A lone tryptophan sat among the strands of the binding site, in a greasy patch it shared with phenylalanine and tyrosine. It belonged to the target, a DUF6314 domain-containing protein from Aliiroseovarius, and the binder facing it was a 116-residue nanobody. Every structure and outcome here was computed, and none was checked by experiment.

The target sequence: MRLADFLGEWQIEREVAEETGAVHRLSGAAVFSAEPGGLLYREEGQLVTENGASFAASRVYHWCGLGDGRVKVLFADGRDFHMIDLTVAQPEDLHWCDPDQYRVSFDFSLWPTWQSVWNVSGPRKGYRMVTRYRR

The starting nanobody: EVQLQASGGGLVQAGGSLRLSCAASRSFLSSATQGWYRQAPGKQRELVASITKGGKINYPDSVKGRFAISRDNAENTVYLQMNSLKPEDTAVYYCNTEDHLEEQFWGQGTQVTVSS

Folding the sequences together gives this model.
Amino acid sequence: MRLADFLGEWQIEREVAEETGAVHRLSGAAVFSAEPGGLLYREEGQLVTENGASFAASRVYHWCGLGDGRVKVLFADGRDFHMIDLTVAQPEDLHWCDPDQYRVSFDFSLWPTWQSVWNVSGPRKGYRMVTRYRR
Amino acid sequence: EVQLQASGGGLVQAGGSLRLSCAASRSFLSSATQGWYRQAPGKQRELVASITKGGKINYPDSVKGRFAISRDNAENTVYLQMNSLKPEDTAVYYCNTEDHLEEQFWGQGTQVTVSS
């Protein structure tokens, strides 16, 4: 995969499964647009909780190409977040936020359909978040 | 239970005060940063106050010295004390939470109307 392959609009479907058994779902769109050094990732969607409550959801990241097939993902303010190795079909990384562990994995093997999985674990929380992308 | 309900809005005369409150989520939406935003008709939604997990507080110049954000960690509730209200503060006020992945979630807003 190359960073430019992500450019444009993607439909997203997300499922969040909490340790407690609660399941929440999000649908929306993610847009990659060109910017200096890489792509701006902007996501917007509607989260519907298991009990039917609904929330608008959004997030913004910078996907910065490193020139060797790796992408450094930054938060909107430029702080380091995680890495993606686009030379691998199923890359993984870890984002530590004491006392919780945030582990991400991607799967590009069914391109142009792809997914991300966040597994979050800690003393007082646990959930798995799967986001599926298609266009 | 997941909640982000802003309450405490209403009609108030210029120079008056209001206190808004917002119950934050107790699930995966547990926040690193909690905040208040507002949107007047025909304008973009703008930050009014934020407080990080570590307690760092931020205000834009338009409300600094008049508004105060606070948090009750025992009740997972965030407050916005609004003093010296002006007609230009009239807007729908939204409570948000931002998780550790910096995904922002928005609940229902509460109307604040400041009469001249």
């Amino acid at each position: 995969m190359r960073l430019a392959d992500f450019l444009g609009e993607w439909q997203i479907e997300r499922e969040v499964a909490e340790e407690t058994g609660a399941v929440h779902r999000l649908s929306g769109a993610a847009v990659f647009s060109a910017e200096p050094g890489g792509l701006l990732y902007r996501e917007e969607g509607q989260l519907v909780t298991e009990n039917g409550a609904s929330f608008a959801a959004s997030r913004v990241y910078h996907w910065c190409g490193l020139g060797d097939g790796r992408v450094k993902v930054l938060f909107a303010d430029g702080r380091d977040f995680h890495m993606i190795d686009l030379t691998v079909a199923q890359p993984e990384d870890l984002h530590w936020c004491d006392p919780d562990q945030y582990r991400v994995s991607f799967d590009f093997s069914l391109w142009p359909t792809w997914q991300s999985v966040w597994n979050v674990s800690g003393p007082r929380k646990g959930y798995r978040m799967v986001t599926r992308y298609r266009r | 239970e997941v909640q982000l309900q802003a309450s405490g809005g209403g009609l108030v005369q210029a120079g008056g005060s209001l206190r808004l409150s917002c119950a934050a989520s107790r699930s995966f939406l547990s926040s690193a940063t909690q905040g208040w935003y507002r949107q007047a008709p025909g304008k973009q939604r703008e930050l009014v106050a934020s407080i990080t997990k570590g307690g760092k507080i931020n205000y834009p110049d338009s409300v600094k010295g008049r508004f105060a954000i606070s948090r009750d960690n025992a009740e997972n509730t965030v407050y916005l004390q609004m003093n010296s209200l002006k007609p230009e503060d009239t807007a729908v006020y939204y409570c948000n939470t931002e998780d550790h992945l910096e995904e922002q979630f928005w609940g229902q807003g509460t109307q604040v109307t400041v009469s001249s």

Residues are numbered sequentially along each chain, without an antibody scheme. The nanobody made contact through its CDR1 and CDR3 loops and a little framework. A script chose the mutations, applying each set to the working design, the best one so far.

The first variant combined S30Q in CDR1 with E103M and F105S in CDR3. S30 had grazed target K125, E103 had formed a salt bridge with target R14, and F105 had rested on target L47 and A57. Think of the trio as a large downgrade to predicted binding. No reliable pose emerged. Trading an aromatic ring for a small polar serine may have cost hydrophobic packing, but the mutations were not tested separately.

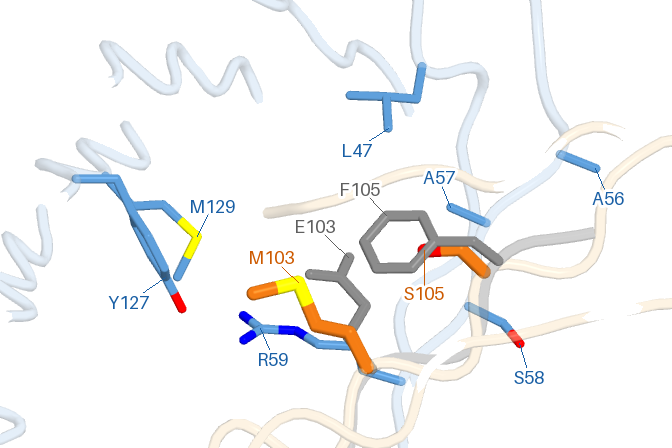
E103M and F105S near target L47, A57 and R59, with old side chains gray, new ones orange and target residues blue. Each close-up shows one of several predicted models, with close polar atoms joined by dashes; the text counts only contacts that most of the models share.

Next came F28I in CDR1, where the phenylalanine had spread across target V16, E18, H24, L47 and Y127. With F28I, the nanobody ranked above the start as a predicted binder and became the working design. Isoleucine touched only target L47, while binder L29 gained target Y127, binder E103 gained target A57, and framework V2 lost its contacts. The smaller side chain may have let the loops settle differently.

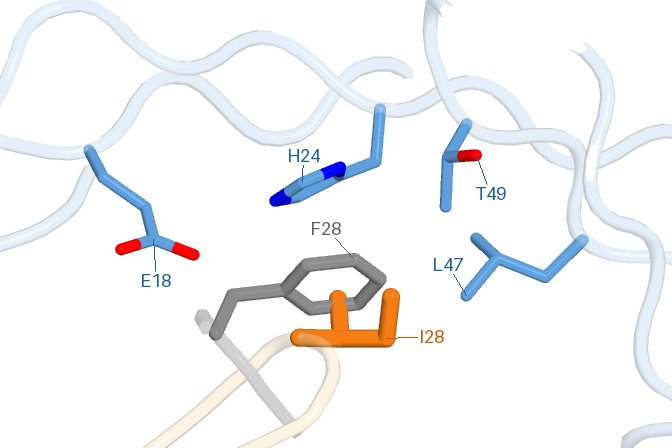
F28I near target E18, H24 and L47, with the old binder laid onto the new pose.

S30Y replaced a serine that now hydrogen-bonded to target K125. This variant was predicted to bind far less tightly than the working design. It could not be placed with confidence, leaving no contacts to explain the drop.

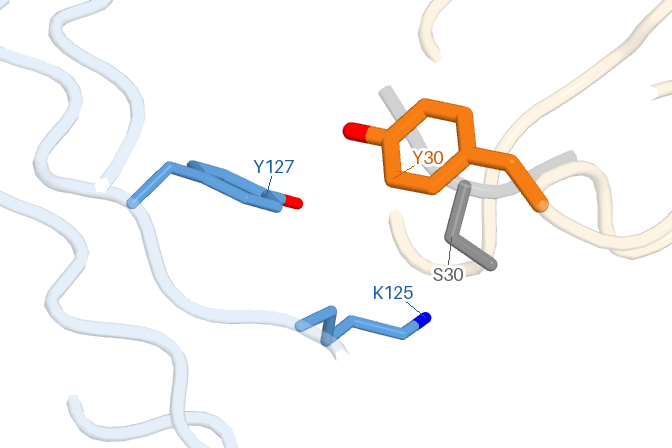
S30Y beside target K125 and Y127, with the variant laid onto the earlier pose.

S30Y then appeared alongside H100K and Q104H in CDR3. H100 had leaned on target C97 and Y102, and Q104 had shared a backbone hydrogen bond with target S58. Modelled target engagement improved, and all three mutations were carried forward. Y30 lay against target K125 and Y127, while K100 and H104 kept their predecessors' contacts. Since the tyrosine had fared badly alone, its effect apparently depended on the accompanying CDR3 changes.

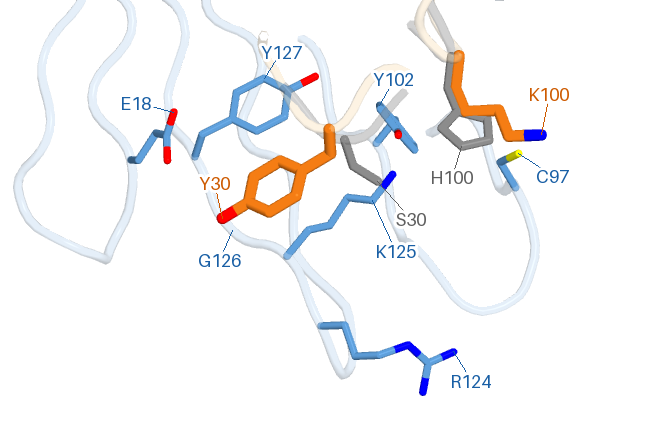
H100K and S30Y with target C97, Y102, K125 and Y127.

H104R changed the residue whose backbone paired with target S58. Think of it as a downgrade to predicted binding. The hydrogen bond survived, as backbone bonds often do when a side chain changes, so the contacts did not explain the loss.

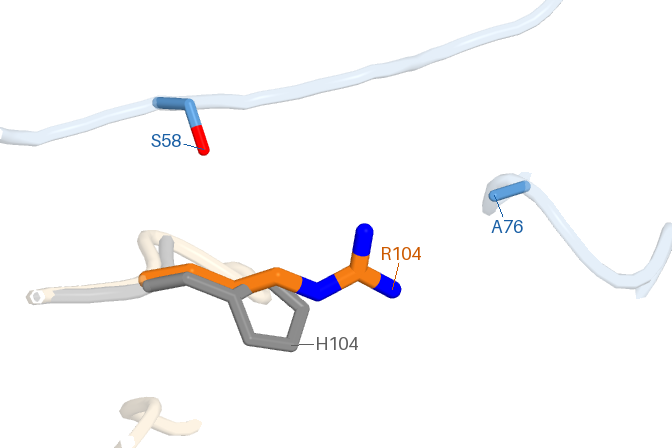
H104R beside target S58 and A76.

In CDR1, I28L and L29Y came together. By now I28 rested on target F55, and L29 had no steady partner. With this pair, the nanobody ranked below the working design in predicted binding. Yet L28 reached target L47 and F55, and Y29 reached target V16 and Y127. Touching more of the target did not guarantee a better result.

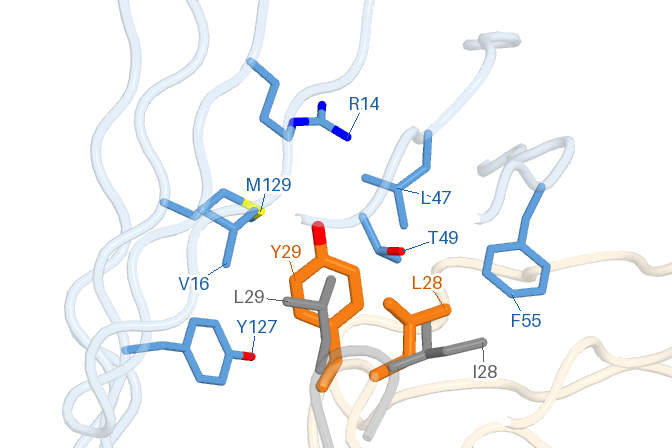
I28L and L29Y among target V16, L47, F55 and Y127.

S31A removed a hydroxyl from a CDR1 serine with no lasting target contact. The variant was expected to bind about as well as the working design, which stayed unchanged. Alanine made no steady contact either, probably the reason it mattered so little.

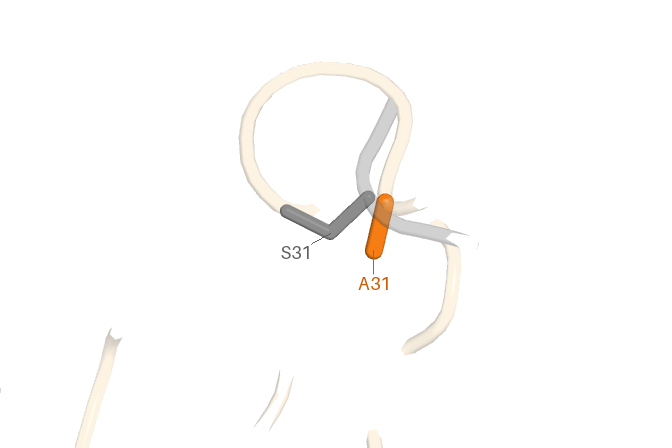
S31A, with no target residue close enough to draw.

E102W altered a CDR3 glutamate that had lain against target F75 and formed a salt bridge with target R79. Predicted engagement fell sharply, and no trustworthy pose remained. Tryptophan is bulky and uncharged, so losing the charge pair was a plausible cause, as was crowding.

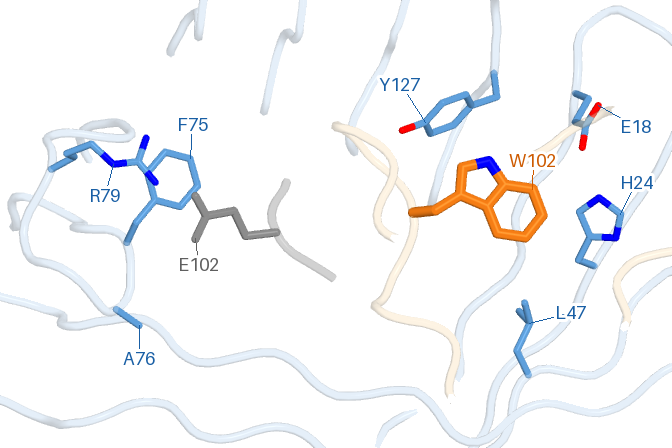
E102W with target F75, A76 and R79, the variant laid onto the earlier pose.

F105M swapped the CDR3 ring on target L47 and A57 for a flexible chain. This amounted to a large downgrade in predicted binding. Methionine held on to target L47 alone and found no new partner, suggesting that being hydrophobic was not enough here.

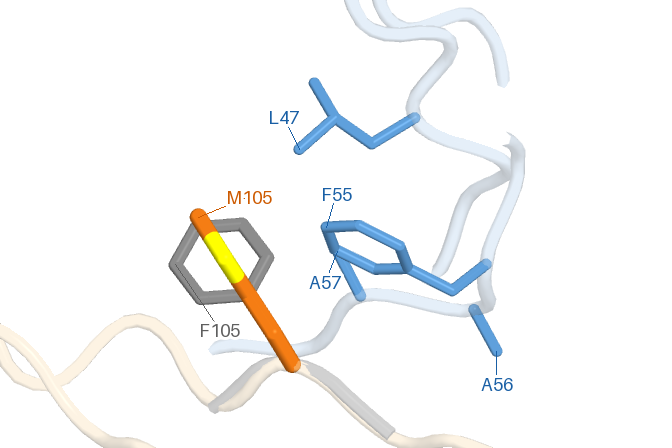
F105M near target L47, F55 and A57.

The next variant carried S31A, A32I and Q34V in CDR1, plus E103I in CDR3. Only E103 had made steady contacts, bridging to target R14 and touching target R59 while close to the like charge of target E43. With these four, the nanobody ranked higher as a predicted binder and became the working design. I103 packed against target R59 and M129, and binder Y30 gained a hydrogen bond to target E18. The three new CDR1 residues still had no steady partners. Exchanging charge repulsion for nonpolar packing may have outweighed the lost salt bridge, though no variant isolated E103I.

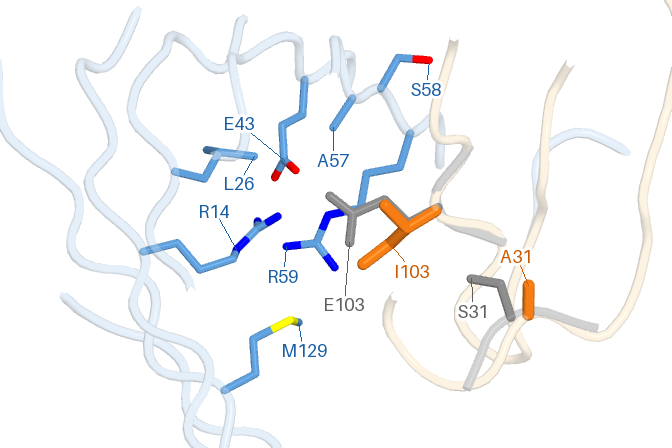
E103I and S31A with target R14, E43, R59 and M129.

D99N and F105V followed, both in CDR3. D99 had only brushed target Y127, while F105 still sat on target L47 and A57. The variant was predicted to bind more tightly, and both mutations were kept. N99 remained marginal, V105 touched target L47 and F55, and binder L29 picked up target L47, although binder Y30 lost its hydrogen bond. Compact, branched valine may have fitted this patch in a way methionine had not, but D99N could also have contributed.

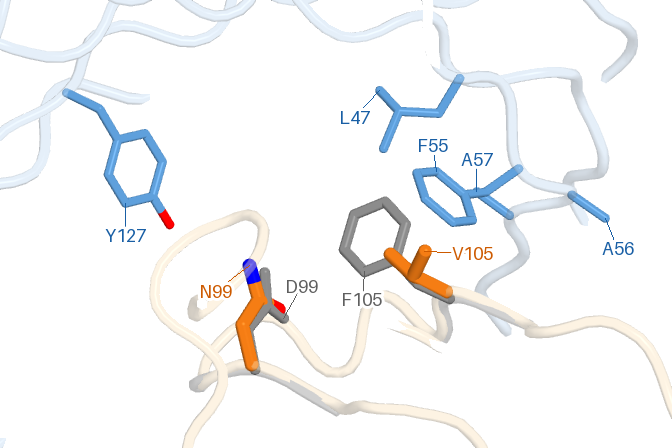
F105V and D99N with target L47, F55 and Y127.

L101F enlarged a CDR3 leucine nestled among target F81, Y102, W118 and M129, its backbone hydrogen-bonded to target Y61. Computed engagement was greatly reduced. The pose shifted, putting F101 against target V16, E18, H24, Y127 and M129, and CDR1 lost contacts. The ring probably did not fit the leucine's pocket, and new polar contacts elsewhere did not compensate.

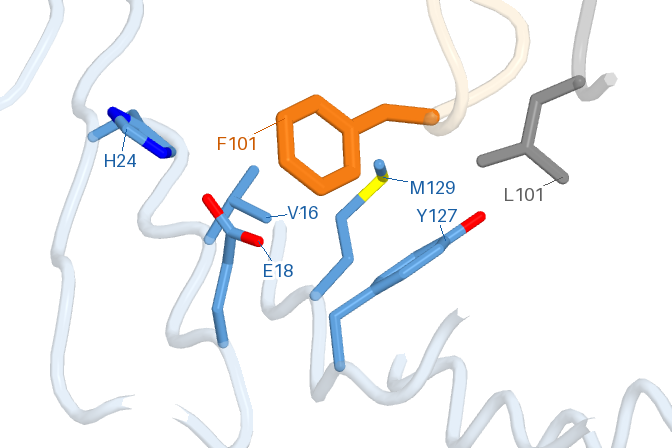
L101F near target V16, H24 and Y127, with the old binder laid onto the new pose.

L29Q and N99W changed a leucine lying on target V16 and L47 and an asparagine skimming target Y127. Think of the pair as a steep downgrade to predicted binding. Q29 had no steady contact, W99 took over target V16 and L47 along with H24, and binder L4 and Y30 lost packing. The large tryptophan may have displaced CDR1 just as the polar glutamine loosened its hold.

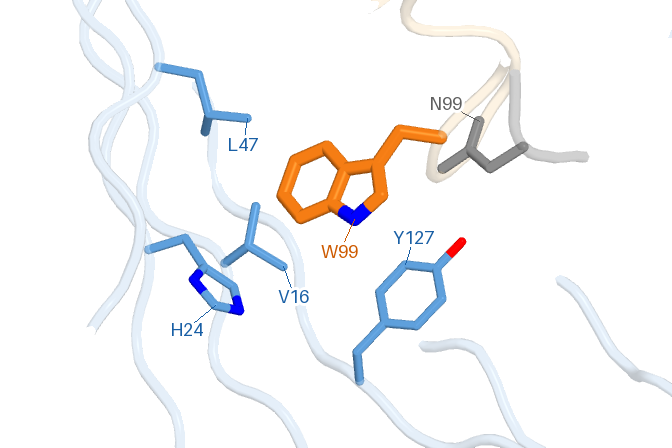
N99W among target V16, H24, L47 and Y127.

Another variant joined L101F, H104L and V105F. L101 had filled the pocket by target W118, H104 had paired with target S58, and V105 had touched target L47 and F55. The nanobody ranked far below the working design as a predicted binder, with no dependable pose. L101F was the natural suspect given its showing alone, though the other two could have added to the loss.

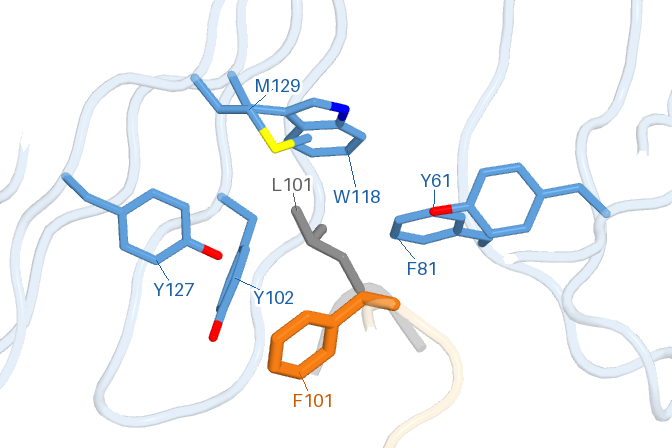
L101F with target Y61, F81, Y102 and W118, the variant laid onto the earlier pose.

L101I exchanged that same pocket leucine for its isomer. The variant was predicted to bind far less tightly, and its placement was uncertain. Isoleucine is just as large and similarly greasy but branches nearer the backbone, so the pocket seemed to select for shape.

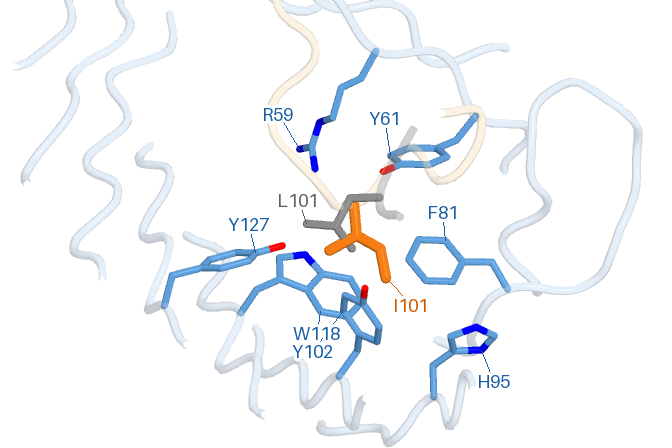
L101I among target Y61, F81, Y102 and W118.

L29I, E102G and I103K came as a set. L29 had touched target V16 and L47, E102 target F75 and R79, and I103 target R59 and M129. Modelled engagement dropped heavily. In a shifted pose, I29 and K103 had no steady partners, and G102 only grazed target R59. Losing the salt bridge and introducing a positive charge near target arginines could both have hurt.

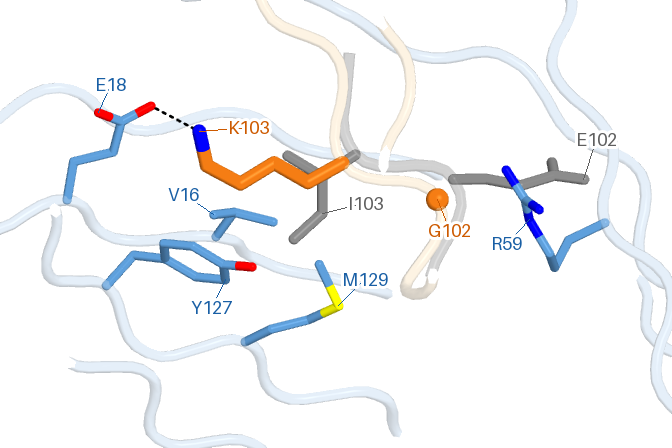
I103K and E102G near target R59, Y127 and M129, with the old binder laid onto the new pose.

The best design overall was the one completed by D99N and F105V. It carried F28I, S30Y, S31A, A32I, Q34V, D99N, H100K, E103I, Q104H and F105V, had a confidently modelled interface, and ranked far above the start in predicted binding.

Its sequence: EVQLQASGGGLVQAGGSLRLSCAASRSILYAITVGWYRQAPGKQRELVASITKGGKINYPDSVKGRFAISRDNAENTVYLQMNSLKPEDTAVYYCNTENKLEIHVWGQGTQVTVSS

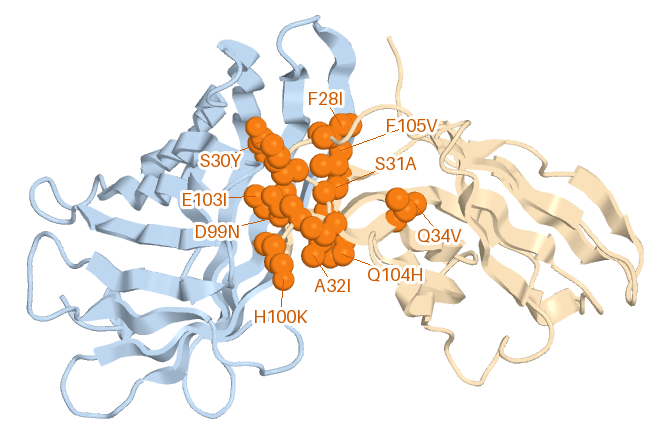
The whole final complex, with the target pale blue, the binder pale orange and side chains that differ from the start as orange spheres.

Against this target, the predictions favored an interface built around CDR3. They preferred leucine at binder position 101 for the pocket around target W118, and glutamate at 102 to pair with target R79. Isoleucine at 103 suited target R59 and M129, and valine at 105 suited target L47 and F55, though each arrived with other mutations. The backbones of binder H104 and W106 paired with the target strand at S58 and A56. In CDR1, the favored arrangement put aliphatic side chains at 28 and 29 on target F55, V16 and L47. Tyrosine at 30 lay on target K125 and Y127, but was favored only in the company of binder K100 and H104.

The predictions argued against phenylalanine or isoleucine at binder position 101, giving up the glutamate at 102, arginine at 104 and methionine at 105. Less directly, they also disfavored large aromatics at 29 and 99. Side chains that fitted the existing pose generally fared better than those that simply offered more surface.